Client: How can a binder grip a site where greasy strand residues lie among asparagines and positively charged side chains? The target is an Enterococcus minor capsid protein, possibly one domain of it.

Target sequence: MAVINQELFQDFLNSLGLPMEVFLNIFPEEKDYTDNADDPQDVIAFSLKTTYSVRGLEHANMRCLIRALHPKDCIDCGTQLIKALNNKTNVMIGDTQIVLFKPVDLQPVALGVDNNNNHIYQVDIKVVASTN

Starting minibinder, 94 residues: MSFLEILTQQMDAVVQMIDKGEASKSDIKELAKNNKKWYKENGIEPDPDDVKPSKDPDYKDIKSVEDLIKYLSKYTKLSYDTVKKLIEEYMKAL

Predicted starting complex, target first:
């Protein structure tokens, strides 16, 4: 997805009214390799990867990792994300038209627990963008 | 964008996903509901007679809903009748 501005996409995701802040690519403390007490613990990190292109449409997978101390908070946040984006159409991200959002799974998927006892869940969402 | 241009993009996306098992036929009604909301929010009424074709080289020969049905059935494993039914359900719900 060469034409999607990822910072504007992050802004869009943060506009959805989710209970957690959305970060691009990695969790906030990983960016600086420092532990900052002010960094939020309950967070979403997302990445976009183009899976295929067909007929002027770019199909990408948005992988969202949801981290929280309590698994219920991961599930509630992930469910809100799925509901907000399911079959959502015609979203402008900068100059790029997102034709369709389509969640891959019906519910968040548990990945396990990190070294700080945070639960990690995954939500994958297909993103179809116009290349025109 | 014309009605046909928007329809072509939307149906290409969702029909391709249905063919790949990434979406289901039931998603058509929800997609139509969301697009109806989008039209209202933008102050636009859908006009099925607005069939100006896309300038996109991949869609340049799609000049009607019939052309779109044939096109999508050719490039998926879904039959003409299946694609026709999906598009008709979408347009009816829109």
């Amino acid at each position: 997805m060469a034409v999607i501005n990822q910072e504007l996409f992050q802004d869009f995701l943060n506009s959805l009214g989710l209970p957690m802040e959305v970060f691009l690519n990695i969790f906030p403390e990983e960016k600086d390799y420092t532990d900052n007490a002010d960094d939020p613990q309950d967070v979403i990190a997302f990445s976009l990867k183009t899976t295929y292109s067909v007929r002027g449409l770019e199909h990408a997978n948005m992988r969202c990792l949801i981290r929280a101390l309590h698994p219920k908070d991961c599930i509630d946040c992930g469910t809100q994300l799925i509901k907000a984006l399911n079959n959502k159409t015609n979203v402008m991200i900068g100059d790029t038209q997102i034709v369709l959002f389509k969640p891959v799974d019906l519910q968040p998927v548990a990945l396990g627990v990190d070294n700080n006892n945070n639960h990690i869940y995954q939500v994958d969402i297909k993103v179809v963008a116009s290349t025109n | 964008m014309s009605f046909l241009e928007i329809l072509t993009q939307q149906m290409d996306a969702v029909v391709q996903m249905i063919d790949k098992g990434e979406a289901s036929k039931s998603d058509i009604k929800e997609l139509a509901k969301n697009n109806k909301k989008w039209y209202k929010e933008n102050g636009i009424e859908p006009d099925p007679d607005d069939v100006k074709p896309s300038k996109d080289p991949d869609y340049k020969d799609i000049k009607s809903v019939e052309d779109l049905i044939k096109y999508l059935s050719k490039y998926t494993k879904l039959s003409y009748d299946t694609v026709k039914k999906l598009i008709e359900e979408y347009m009816k719900a829109l």

Consultant: It has to cover nonpolar surface while finding partners for the polar groups it shields from water. All structures and binding effects here are computed predictions, not laboratory measurements. Each mutant is compared with the parent sequence, the best binder so far.

Client: Is D27N tolerated without loss of affinity?

Consultant: No, predicted affinity drops. In binder helix 2, D27 forms a salt bridge with target K102 and a hydrogen bond with target N87. Neutral asparagine loses both and merely rests against K102, suggesting that the charge matters.

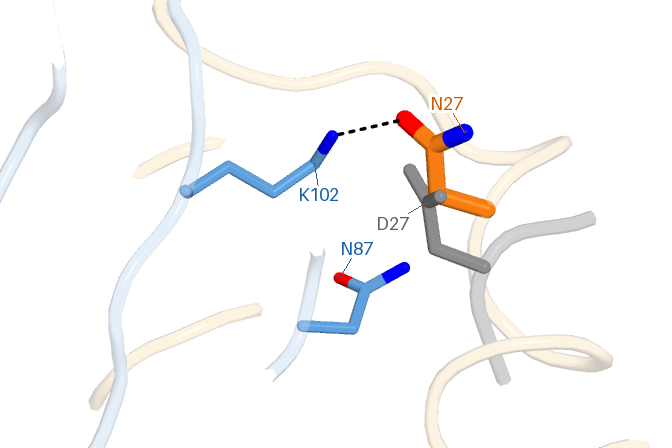
D27N beside target N87 and K102, with the old side chain gray, the new one orange and target residues blue. Only one of the repeated predictions is pictured each time, with dashes for its possible hydrogen bonds; the text follows the consensus of the predictions, so the two can differ.

Client: Would L31I hurt the binder's grip?

Consultant: No, modelled binding improves greatly, and this becomes the parent sequence. Leucine in helix 2 only grazes target N87, T89 and L100, whereas isoleucine settles against N87 and L100. Branching nearer the backbone may suit this spot.

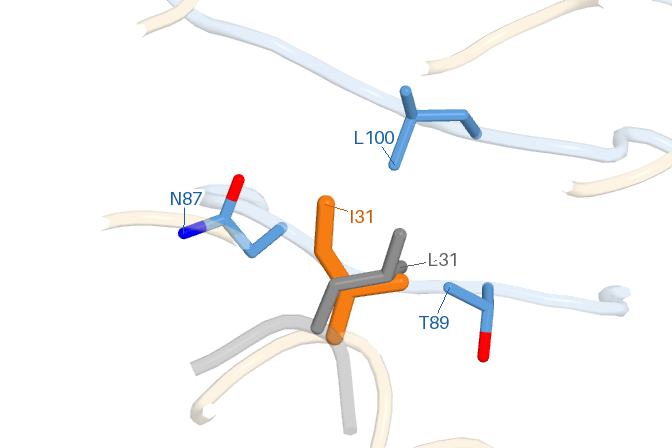
L31I with target N87, T89 and L100.

Client: Is I31S an improvement on the parent sequence?

Consultant: No, it is a predicted step backward. Small, polar serine hardly reaches target N87 and L100, giving up isoleucine's packing. Binder M17 also loses contact with L100.

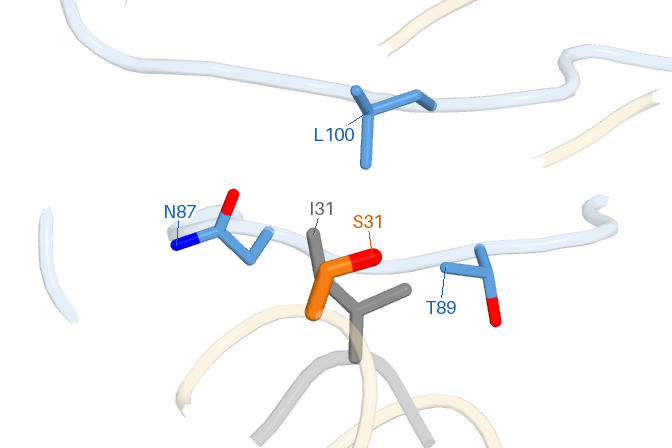
I31S with target N87, T89 and L100.

Client: How does W38T change binding?

Consultant: It leaves predicted binding as is, so W38 stays. Both side chains lean on target N90 from helix 2, so the large ring seems dispensable.

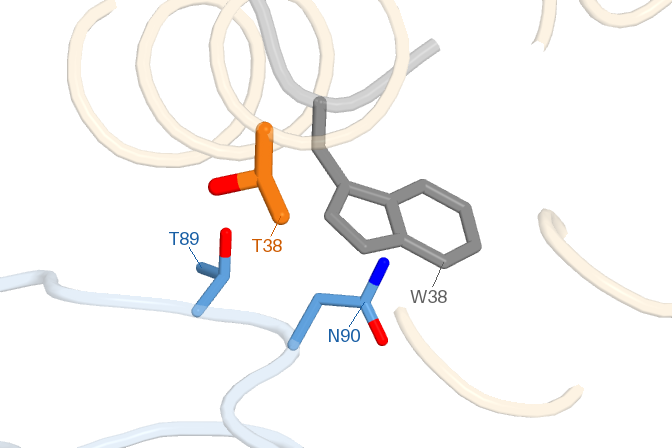
W38T near target T89 and N90.

Client: Is N34E tolerated?

Consultant: Yes, with computed affinity about unchanged, though it isn't carried forward. In helix 2, a hydrogen bond to the backbone of target N87 gives way to packing against that residue. Binder E22 gains a hydrogen bond to target Y52, which may compensate.

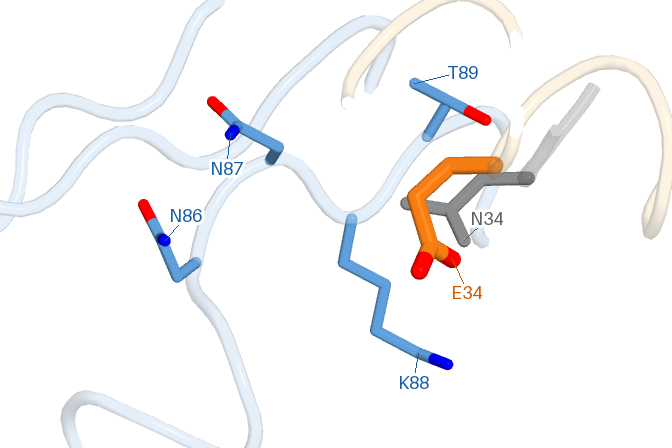
N34E beside target N86, N87, K88 and T89.

Client: Would V14F weaken the grip?

Consultant: No, binding is expected to hold steady. Valine in helix 1 just brushes target L100, and phenylalanine packs against it. The added nonpolar contact brings no evident benefit, so V14 remains.

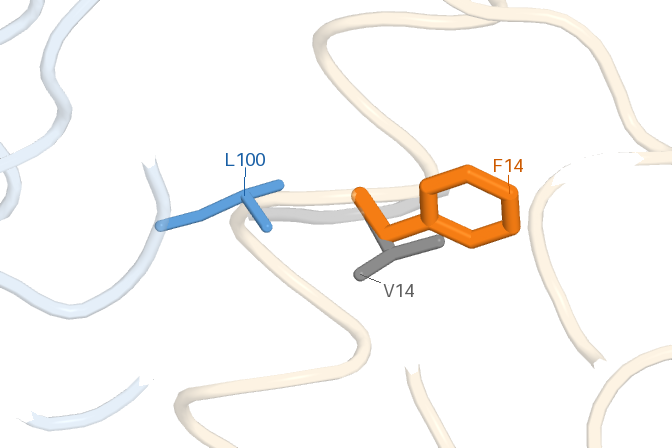
V14F next to target L100.

Client: Does D27P improve on the parent sequence?

Consultant: No, it is predicted to be far worse. Aspartate's links to target N87 and K102 have no reliable counterpart, because the mutant's placement is uncertain. Proline removes the charge and lacks a backbone amide hydrogen, so it may also disturb helix 2.

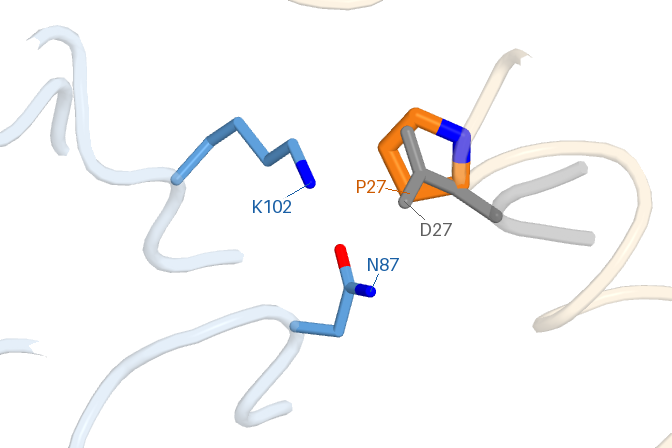
D27P laid onto the parent sequence's pose, with target N87 and K102.

Client: Briefly, what does D56N do?

Consultant: It boosts predicted binding and joins the parent sequence. This loop aspartate scarcely meets target R55 and N132. Asparagine hydrogen-bonds to the R55 backbone and lies against N132, plausibly because its amide can donate a hydrogen bond where a carboxylate cannot.

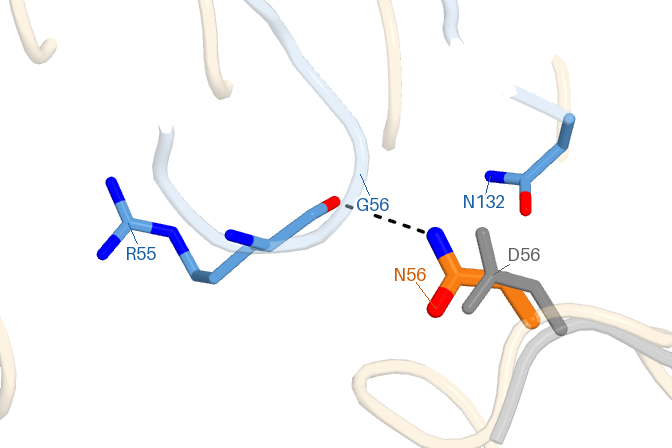
D56N with target R55, G56 and N132.

Client: Can the binder take N56G without losing affinity?

Consultant: No, modelled affinity falls. Without a side chain, this loop position loses its hold on target R55 and N132. That suggests asparagine contributes more than the removal of a negative charge.

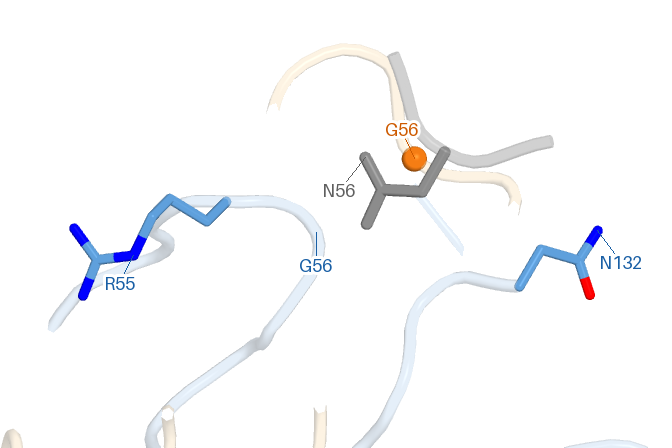
N56G with target R55, G56 and N132.

Client: Would K20H hurt binding?

Consultant: No, predicted binding stays level, and K20 is kept. Lysine in helix 1 lies against target Y52, which histidine only skims. A new hydrogen bond from binder Q16 to Y52 may offset that loss.

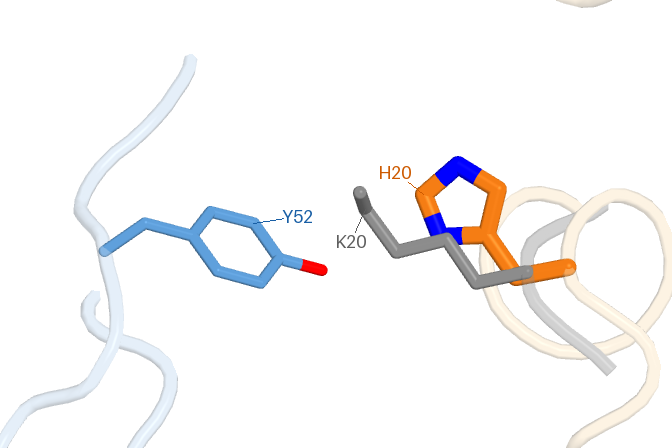
K20H beside target Y52.

Client: Is E30S a step up?

Consultant: No, the two are predicted to be roughly equal, so E30 stays. From helix 2, serine keeps both the hydrogen bond and the packing with target N87. Neither glutamate's length nor its charge appears necessary.

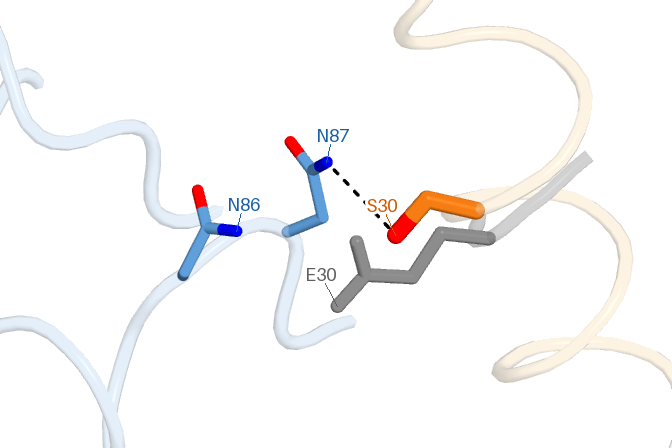
E30S near target N86 and N87.

Client: How does Q9R affect binding?

Consultant: Computed binding hardly moves, and Q9 remains. Glutamine in helix 1 touches target V99 and hydrogen-bonds to target S130. Arginine keeps these and adds bonds to target Q97 and the N132 backbone. The contacts don't explain why this brings no gain.

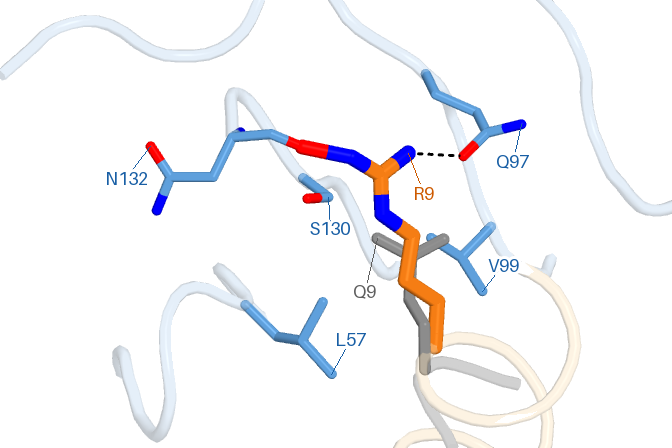
Q9R among target L57, Q97, V99, S130 and N132.

Client: Is A13F tolerated?

Consultant: No, predicted affinity falls steeply. Alanine in helix 1 sits against target V128, while phenylalanine also reaches target H59, L100, K102 and K126. Meanwhile binder D12, M17 and K20 lose their packing with target L57, L100 and Y52, respectively. The ring probably props the helix away from the strands.

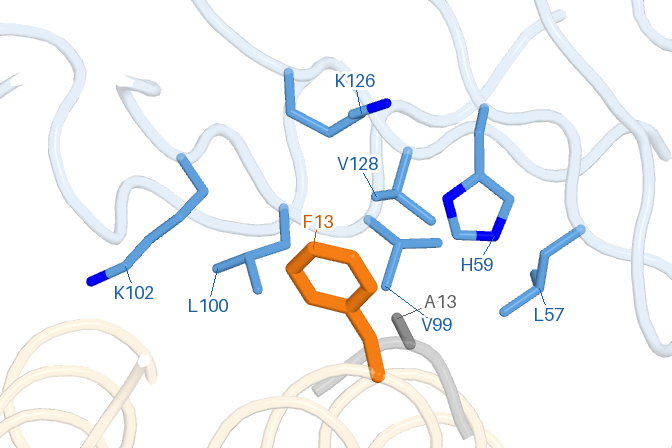
A13F among target L57, H59, V99, L100, K102, K126 and V128.

Client: Would Q16F loosen the grip?

Consultant: No, it is expected to hold about as well, so Q16 is retained. This helix 1 glutamine contacts target Y52 and H59 and hydrogen-bonds to target R55. Phenylalanine instead rests on R55, perhaps an even trade, since aromatic rings pair well with arginine.

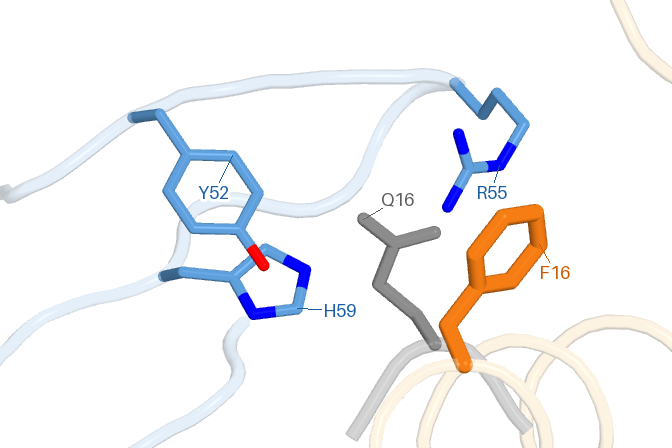
Q16F with target Y52, R55 and H59.

Client: Does I31T beat the parent sequence?

Consultant: No, they are predicted to be about equal, and I31 stays. Threonine only grazes target N87, T89 and L100, much as leucine and serine do, so packing alone doesn't explain this position. Threonine and isoleucine both branch at the beta carbon, and that shape may be what counts.

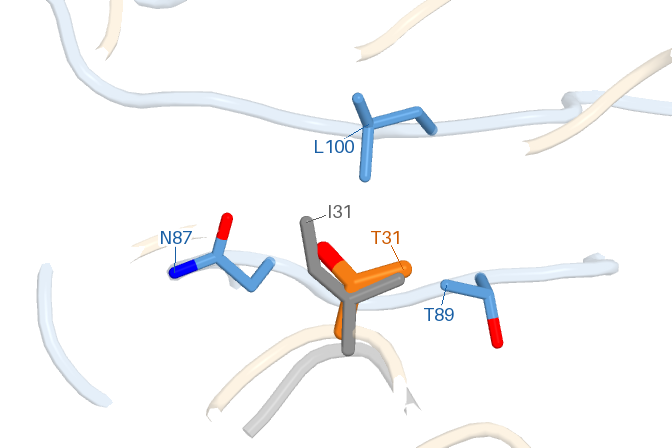
I31T with target N87, T89 and L100.

Client: What does I6N do to binding?

Consultant: It strengthens modelled binding and enters the parent sequence. Isoleucine in helix 1 has no lasting target contact, whereas asparagine hydrogen-bonds to target N90. Binder Q9 gains a bond to target Q97, and binder Q10 and A13 gain packing with target T89 and L100, respectively. An amide seems to suit this polar patch.

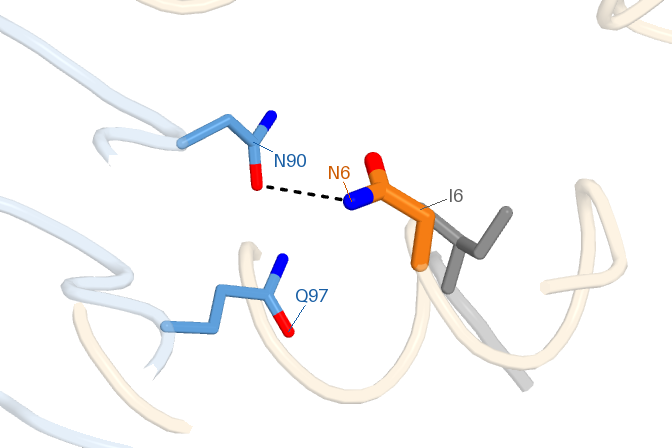
I6N near target N90 and Q97.

Client: Which design ranks highest overall?

Consultant: I6N+L31I+D56N, which has a confidently modelled interface and is predicted to bind far better than the start.

Final sequence: MSFLENLTQQMDAVVQMIDKGEASKSDIKEIAKNNKKWYKENGIEPDPDDVKPSKNPDYKDIKSVEDLIKYLSKYTKLSYDTVKKLIEEYMKAL

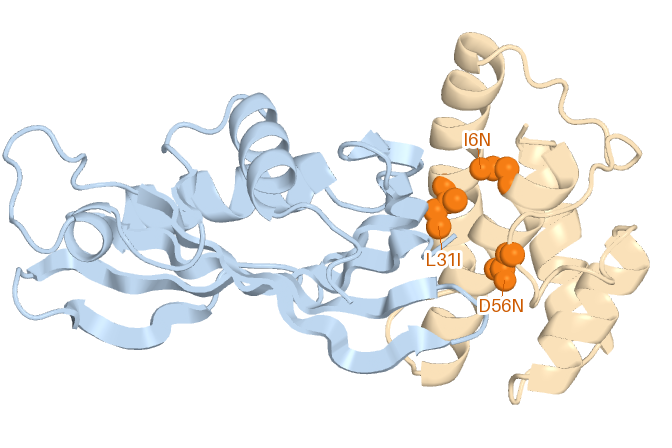
The final complex, with the target pale blue, the binder pale orange and the I6N+L31I+D56N side chains as orange spheres.

Client: So what does this target want from a binder?

Consultant: The predictions favor a close fit of helix 1 against the target's strands, with small A13 and nonpolar M17 over target L100. Around them, they favor amides: binder N6, Q10 and N35 bond to target N90, and binder N56 to the backbone of target R55, whose charge pairs with binder D12. In helix 2, they favor aspartate at 27, facing target K102, and a beta-branched residue at 31.

Binder positions 9, 14, 16, 20, 30, 34 and 38 each accept the one substitute tried, and extra contacts alone don't ensure a predicted gain. The predictions argue against a bulky ring at 13, asparagine or especially proline at 27, leucine or serine at 31, and aspartate or glycine at 56.